# Side-chain swaps in a nanobody against a bacterial oxidoreductase domain

Target, a bacterial pyruvate/ketoisovalerate oxidoreductase catalytic domain-containing protein: MGTTNVLFAGVGGQGIILASKILTKCAFVSGYRVKESELHGMAQRGGSVTSHVRFGEEIYSPLIQRGKADFLIALEELEGLRYAYYLKPHGKVILNRKKVKPSFMNPSCAPYPDDVATQLTSMDFDVDTVNAFEIANDLGNPKMENITVMGVLSRYLPFIISVWERVIKESVPAKTIDINLTAFRKGRDCAGGKG

Starting nanobody: QVQLQESGGGSVQAGGSLRLSCVASGSGFGILRSDWYRQAPGKQRELVAGITDNGITDYGDFVKGRFTISRDNAKNTVYLQMDSLKPEDTAVYYCAALILLSSGIVRKYWGHGTQVTVSS

Folding the sequences together gives this model.
Amino acid sequence: MGTTNVLFAGVGGQGIILASKILTKCAFVSGYRVKESELHGMAQRGGSVTSHVRFGEEIYSPLIQRGKADFLIALEELEGLRYAYYLKPHGKVILNRKKVKPSFMNPSCAPYPDDVATQLTSMDFDVDTVNAFEIANDLGNPKMENITVMGVLSRYLPFIISVWERVIKESVPAKTIDINLTAFRKGRDCAGGKG
Amino acid sequence: QVQLQESGGGSVQAGGSLRLSCVASGSGFGILRSDWYRQAPGKQRELVAGITDNGITDYGDFVKGRFTISRDNAKNTVYLQMDSLKPEDTAVYYCAALILLSSGIVRKYWGHGTQVTVSS
Repeated sequence: MGTTNVLFAGVGGQGIILASKILTKCAFVSGYRVKESELHGMAQRGGSVTSHVRFGEEIYSPLIQRGKADFLIALEELEGLRYAYYLKPHGKVILNRKKVKPSFMNPSCAPYPDDVATQLTSMDFDVDTVNAFEIANDLGNPKMENITVMGVLSRYLPFIISVWERVIKESVPAKTIDINLTAFRKGRDCAGGKG
Repeated sequence: QVQLQESGGGSVQAGGSLRLSCVASGSGFGILRSDWYRQAPGKQRELVAGITDNGITDYGDFVKGRFTISRDNAKNTVYLQMDSLKPEDTAVYYCAALILLSSGIVRKYWGHGTQVTVSS
């Protein structure tokens, strides 16, 4: 059995830490060894955030080496391009269609990129897109973006649905359990989608 | 267009230090990530260090705390402080940057390299 390397990328405030903790717990209760590490940039608001999650039979380091990620979970489109170098050849990208311009970006910089999914596909990555903000907003709570994206990821990992749903129930505020489970299930329905 | 220019290479004795600089020039671009690579004769190019525009760093395994990458975004400059140099660090050191172009395309650019030679 090998190691599965999942890299989360996005900006502060997108719930990356909760998403990576949910994955970590799912791997642990499913009997895998698991390590995680969270990295933040110098700019704390709107700045780049990553979380590394590795699970398998033996894990010696929490950090994914470049070119070794099986999955890139990009909650923000520019961050997907920024971290694509971590992916294995033909690696899987789950791309949330969300654009958040970093507050520290030089004002004379080029405009925010268009066609991120197309650029990632042209690099020979396997890209699923999801508009998780639209899904979460239609459910009445746009903060459910991260859980919606986790629903997409869940179709590609070896954990059974009941484990995912139990861990979600244990990880979110009690008043939000039902809407989070709904967002998760809608995300599962989006797997394999193209935007 | 965008050009990367390295400087600060040279010869030092084992145990010595060098500081490399890489300046990105041009207009209408943003730097998402800057890297240092090295290539010794007959070997494959390997990552030394990388840094994002907001300060997230990573290092090649062989660095083991001896090198430090840093950046000055106002000057479009990235630095590599190399301490405790060993003869096996002898290589051409290349700057690379992940650049967001005005077209919206993200592309990797390379500098021309600077020689570092460490004598025993």

The site comprised a helical patch (target Leu78 to Tyr86), strand and loop residues between Leu39 and Ser48, Arg66, a loop from Pro102 to Pro113, and the helical Gln119. Binder Asp35 and Asp58 formed salt bridges with target Arg66, and binder Asp53 with target Arg82. Numbering is sequential along each chain and follows no antibody scheme.

All structures and binding effects described here were computed, not measured. Each mutant was made from, and compared with, the best design so far, termed the incumbent. Swaps refer to binder residues.

## Asn54Trp/Leu98Val

Asn54Trp/Leu98Val gave a large predicted gain and became the incumbent. In CDR2, Asn54 had contacted target Gly41, Ser48 and Phe104, with a backbone hydrogen bond to Met42. Tryptophan gave up Gly41 and Met42 but added Gly46, Gly47 and Pro102, a surface plausibly suited to a broad, flat ring. In CDR3, Val98 kept Leu98's contact with target Tyr85 but not Arg82. Elsewhere, binder Phe29 gained a backbone hydrogen bond to target Cys109, and binder Thr52 left Tyr83. Neither swap could be credited alone.

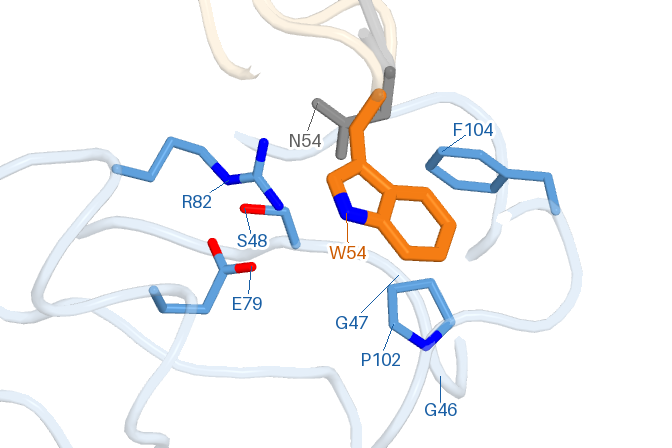
Asn54Trp with target Gly46, Gly47, Ser48, Pro102 and Phe104, showing the old side chain in gray, the new in orange and the target's residues in blue. The close-ups each come from a single predicted structure, whose polar contacts are dashed; the text follows the consensus of the predictions, so the two can differ.

## Leu32Val/Arg33Phe

Predicted binding was far weaker for Leu32Val/Arg33Phe, both in CDR1. Leu32 had rested against target Leu78 and Arg82, while Arg33 lay near the similarly charged target Arg66. The mutant could not be placed reliably, so any benefit of removing that repulsion remained unknown, as did the swap responsible.

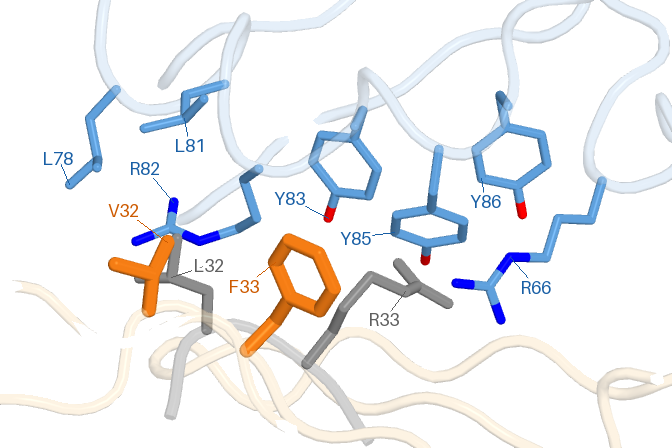
Leu32Val/Arg33Phe with target Arg66, Leu78, Arg82 and Tyr85.

## Gly30Asp/Ile105Tyr

Gly30Asp/Ile105Tyr left predicted binding essentially unchanged, and the incumbent stayed. Gly30 in CDR1 had only grazed target Ala110, whereas aspartate hydrogen-bonded to Ser108 and the backbone of Cys109 and Ala110. Tyr105 in CDR3 met target Gln119, as isoleucine had. The loss of binder Phe29's bond to Cys109 and binder Asp53's contact with Phe104 may have offset the new bonds.

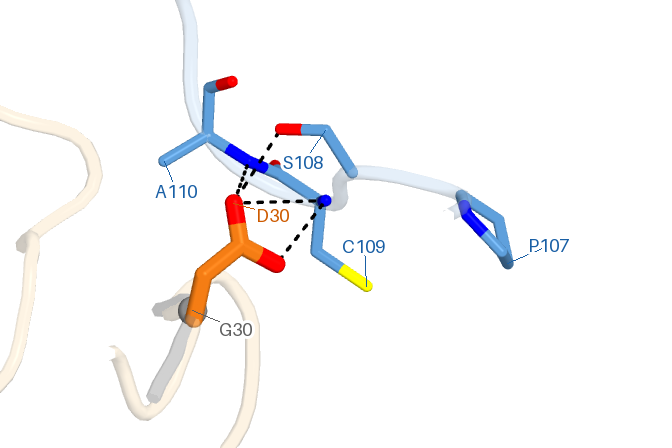
Gly30Asp with target Ser108, Cys109 and Ala110.

## Gly28Ser

Gly28Ser was computed to be favorable and was carried forward. Glycine at this CDR1 position had scarcely reached target Cys109, while serine sat against it. The small side chain probably filled a gap, and may also have restrained a flexible stretch of backbone.

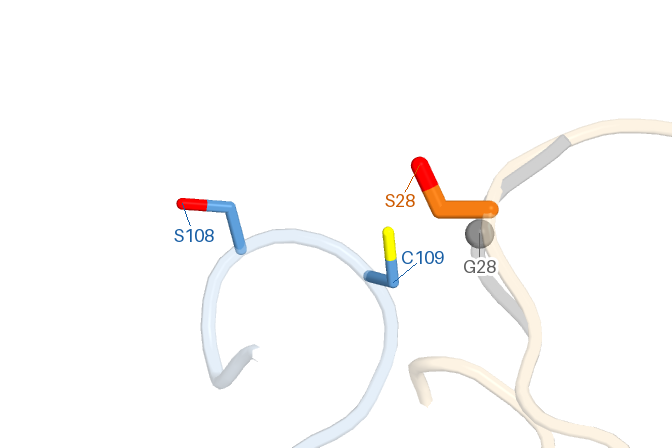
Gly28Ser with target Ser108 and Cys109.

## Leu32Phe

Leu32Phe was predicted to diminish binding sharply. Leucine had fitted against target Leu78 and Arg82, but no dependable binding geometry emerged with phenylalanine. A rigid aromatic ring may have been too bulky for this spot on the helix.

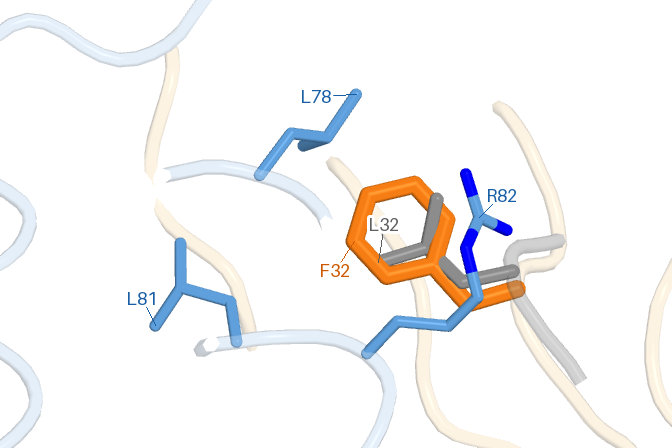
Leu32Phe with target Leu78, Leu81 and Arg82.

## Phe29Trp

Phe29Trp, in CDR1, ranked worse than the incumbent. The backbone hydrogen bond to target Cys109 gave way to a marginal contact, and binder Ser28 also lost its hold on that cysteine. Since the bond involved only main-chain atoms, the larger ring presumably acted by shifting the loop.

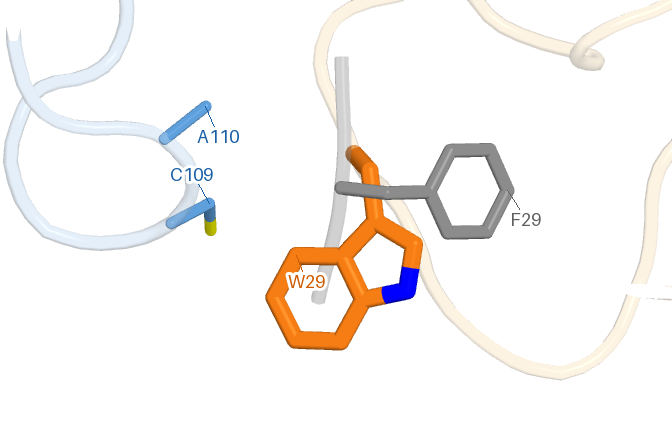
Phe29Trp with target Cys109 and Ala110.

## Asp53Pro

A large predicted loss followed Asp53Pro in CDR2. Aspartate had formed a salt bridge with target Arg82 and leaned on Phe104, and proline only brushed them. Binder Thr52 also lost Arg82, and binder Ser28 lost Cys109. Removing the charge was a likely cause, perhaps compounded by proline's constraint on the backbone.

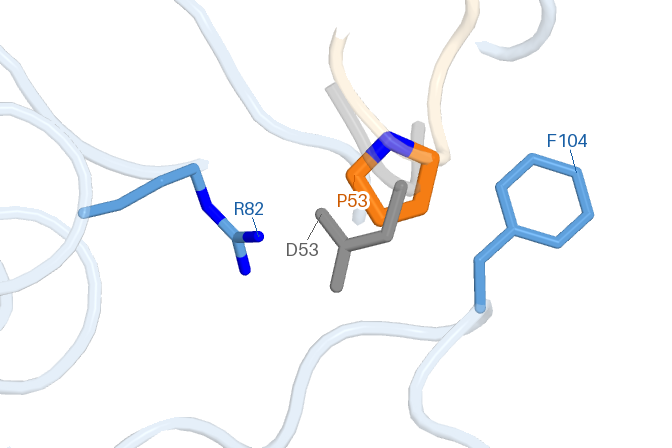
Asp53Pro with target Arg82 and Phe104.

## Ile105Asn

Ile105Asn was computed to be unfavorable. Both the old and the new side chain lay against target Gln119, so the contacts did not explain the result.

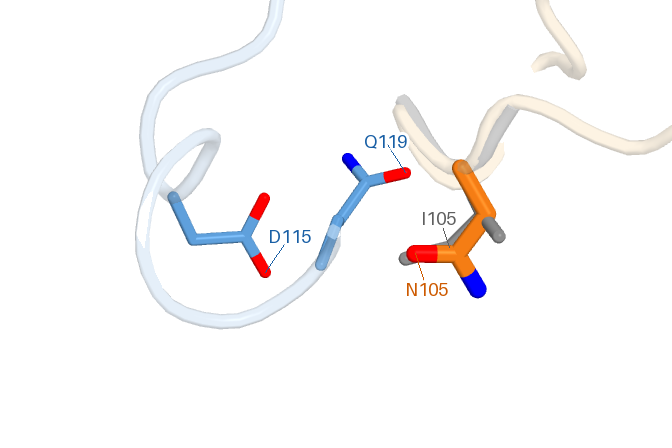
Ile105Asn with target Asp115 and Gln119.

## Ser102Val/Lys108Ile

Ser102Val/Lys108Ile, both in CDR3, ranked far worse. Ser102 had skimmed target Cys109, Ala110 and Pro111, while valine settled against Cys109. Ile108 retained lysine's contact with target Tyr85. Binder Arg33 gained a hydrogen bond to Tyr85 and binder Tyr37 reached Arg66, but binder Thr52 left Arg82. Added contacts thus brought no net benefit, and the setback could not be assigned to either swap.

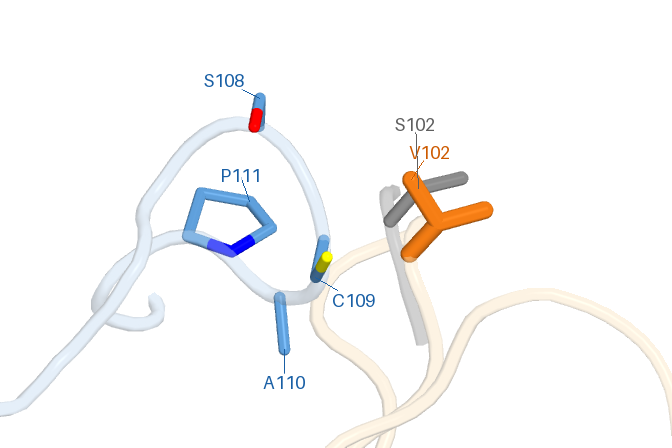
Ser102Val with target Cys109, Ala110 and Pro111.

## Leu100Val

Leu100Val produced a large predicted loss. Leu100 in CDR3 had lain against target Ala110 and Pro113, and the valine mutant yielded no trustworthy complex. Although also hydrophobic, valine is shorter and branches nearer the backbone, so it may have failed to reach this nonpolar patch.

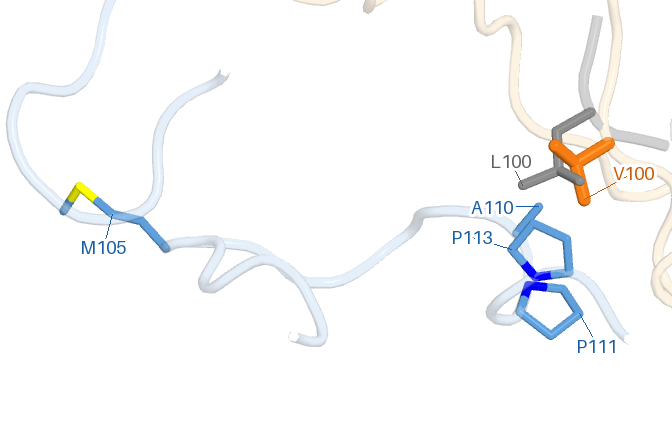
Leu100Val with target Met105, Ala110, Pro111 and Pro113.

## Asp53Tyr

Asp53Tyr was computed to be strongly unfavorable. With tyrosine replacing the aspartate beside target Arg82 and Phe104, the nanobody's placement became uncertain. Like proline, tyrosine could not form the salt bridge, which supported a need for negative charge here, though its bulk may also have mattered.

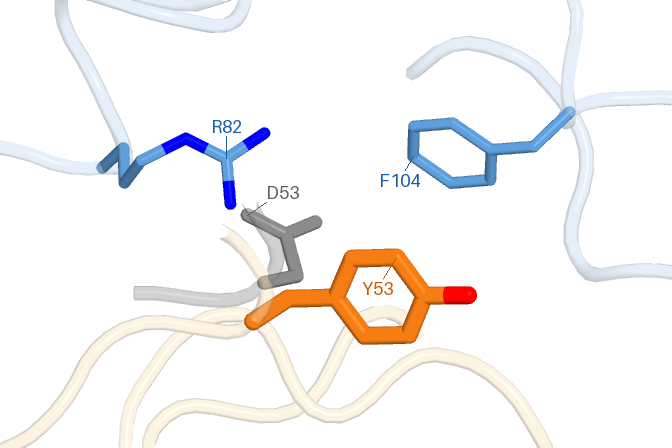
Asp53Tyr with target Arg82 and Phe104.

## Trp54Glu/Lys108Leu

Predicted binding was weaker with Trp54Glu/Lys108Leu. Glutamate kept tryptophan's contacts with target Gly47, Ser48 and Phe104 and hydrogen-bonded to the Ser48 backbone, but lost Pro102. Leu108, like lysine, contacted target Tyr85. Binder Asp53 lost Phe104, while binder Arg33 gained Tyr86. The result was consistent with a preference for a ring at position 54, but removal of Lys108 could equally have contributed.

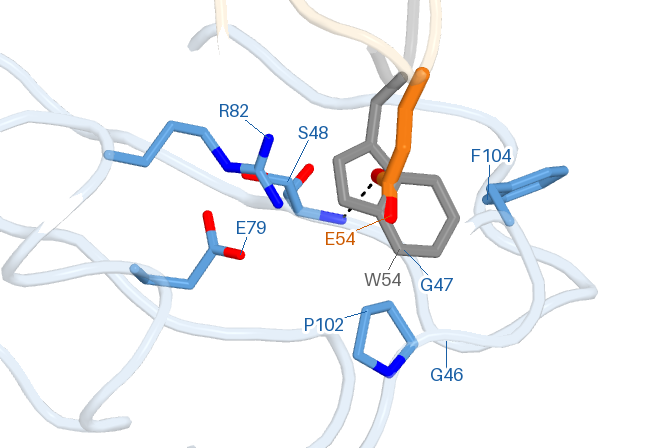
Trp54Glu with target Gly47, Ser48, Pro102 and Phe104.

## Leu32Met

Leu32Met was predicted to diminish binding. Methionine preserved leucine's contacts with target Leu78 and Arg82, added Leu81 and made a backbone hydrogen bond to Arg82, while binder Asp53 lost Phe104. As with phenylalanine, shape seemed to matter beyond hydrophobicity, and the flexible chain may have fitted less snugly despite its longer reach.

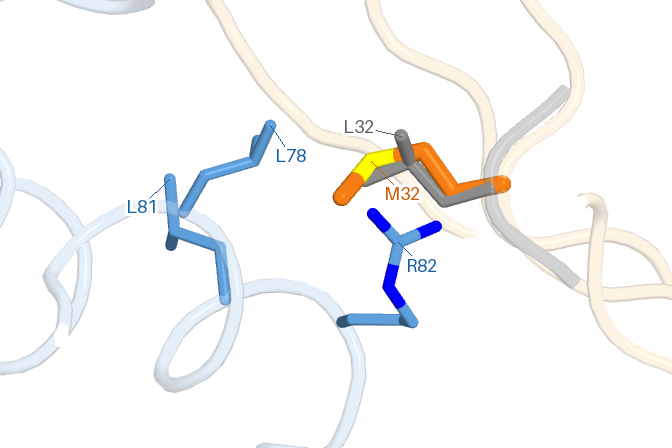
Leu32Met with target Leu78, Leu81 and Arg82.

## Ile105Thr

Ile105Thr ranked about level with the incumbent, which was retained. Threonine made only slight contact with target Gln119, suggesting that isoleucine's closer contact contributed little. Neither size nor polarity alone explained why threonine, and tyrosine in its double mutant, were tolerated when asparagine was not.

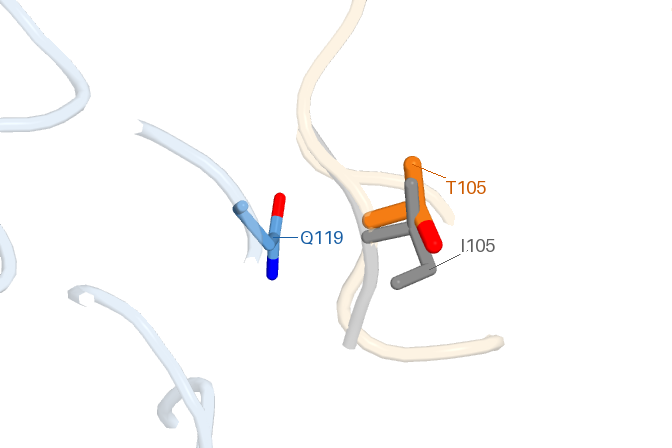
Ile105Thr with target Gln119.

## Gly30Ile

Gly30Ile was predicted to boost binding and became the incumbent. Where glycine had hardly met target Ala110, isoleucine nestled against Met105, Cys109 and Ala110. These largely nonpolar residues probably rewarded a hydrophobic side chain. Aspartate had brought no net gain here, although it was tested only alongside Ile105Tyr.

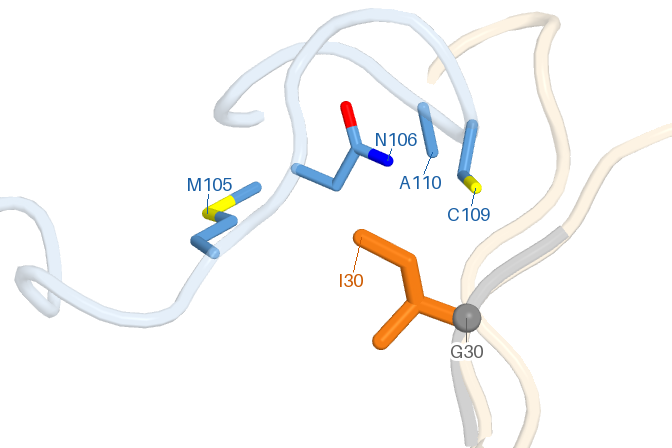
Gly30Ile with target Met105, Cys109 and Ala110.

## The resulting design

The best design carried Gly28Ser/Gly30Ile/Asn54Trp/Leu98Val. It ranked far better than the starting nanobody, and its interface was predicted with confidence.

Final sequence: QVQLQESGGGSVQAGGSLRLSCVASGSSFIILRSDWYRQAPGKQRELVAGITDWGITDYGDFVKGRFTISRDNAKNTVYLQMDSLKPEDTAVYYCAAVILLSSGIVRKYWGHGTQVTVSS

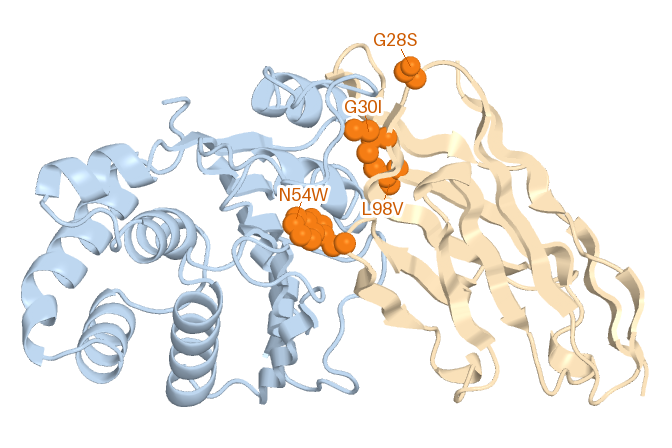
The whole final complex, with the target in pale blue, the binder in pale orange and side chains differing from the start as orange spheres.

## What the predictions favored at this site

The predictions favored leucine at binder position 32, against target Leu78 and Arg82, and at position 100, against Ala110 and Pro113. They also favored aspartate at position 53, paired with target Arg82. Along the target loop around Cys109, they preferred a small serine at binder position 28, phenylalanine at 29 and a hydrophobic isoleucine at 30. Binder Trp54, spread over target Gly47, Ser48, Pro102 and Phe104, was favored together with Val98 beside Tyr85.

The salt bridges from binder Asp35 and Asp58 to target Arg66, and the backbone hydrogen bonds from binder Gly104 and Val106 to Gln119, were present in the final design but were never tested directly.

The predictions argued against reshaping Leu32 or Leu100, even with other hydrophobic residues, replacing Asp53 with proline or tyrosine, enlarging Phe29, or placing asparagine at the otherwise tolerant position 105. Both mutants that made Lys108 aliphatic also ranked worse, though each carried a second swap. Overall, they favored filling gaps beside the target's loops while preserving the existing nonpolar fit and charge pairs.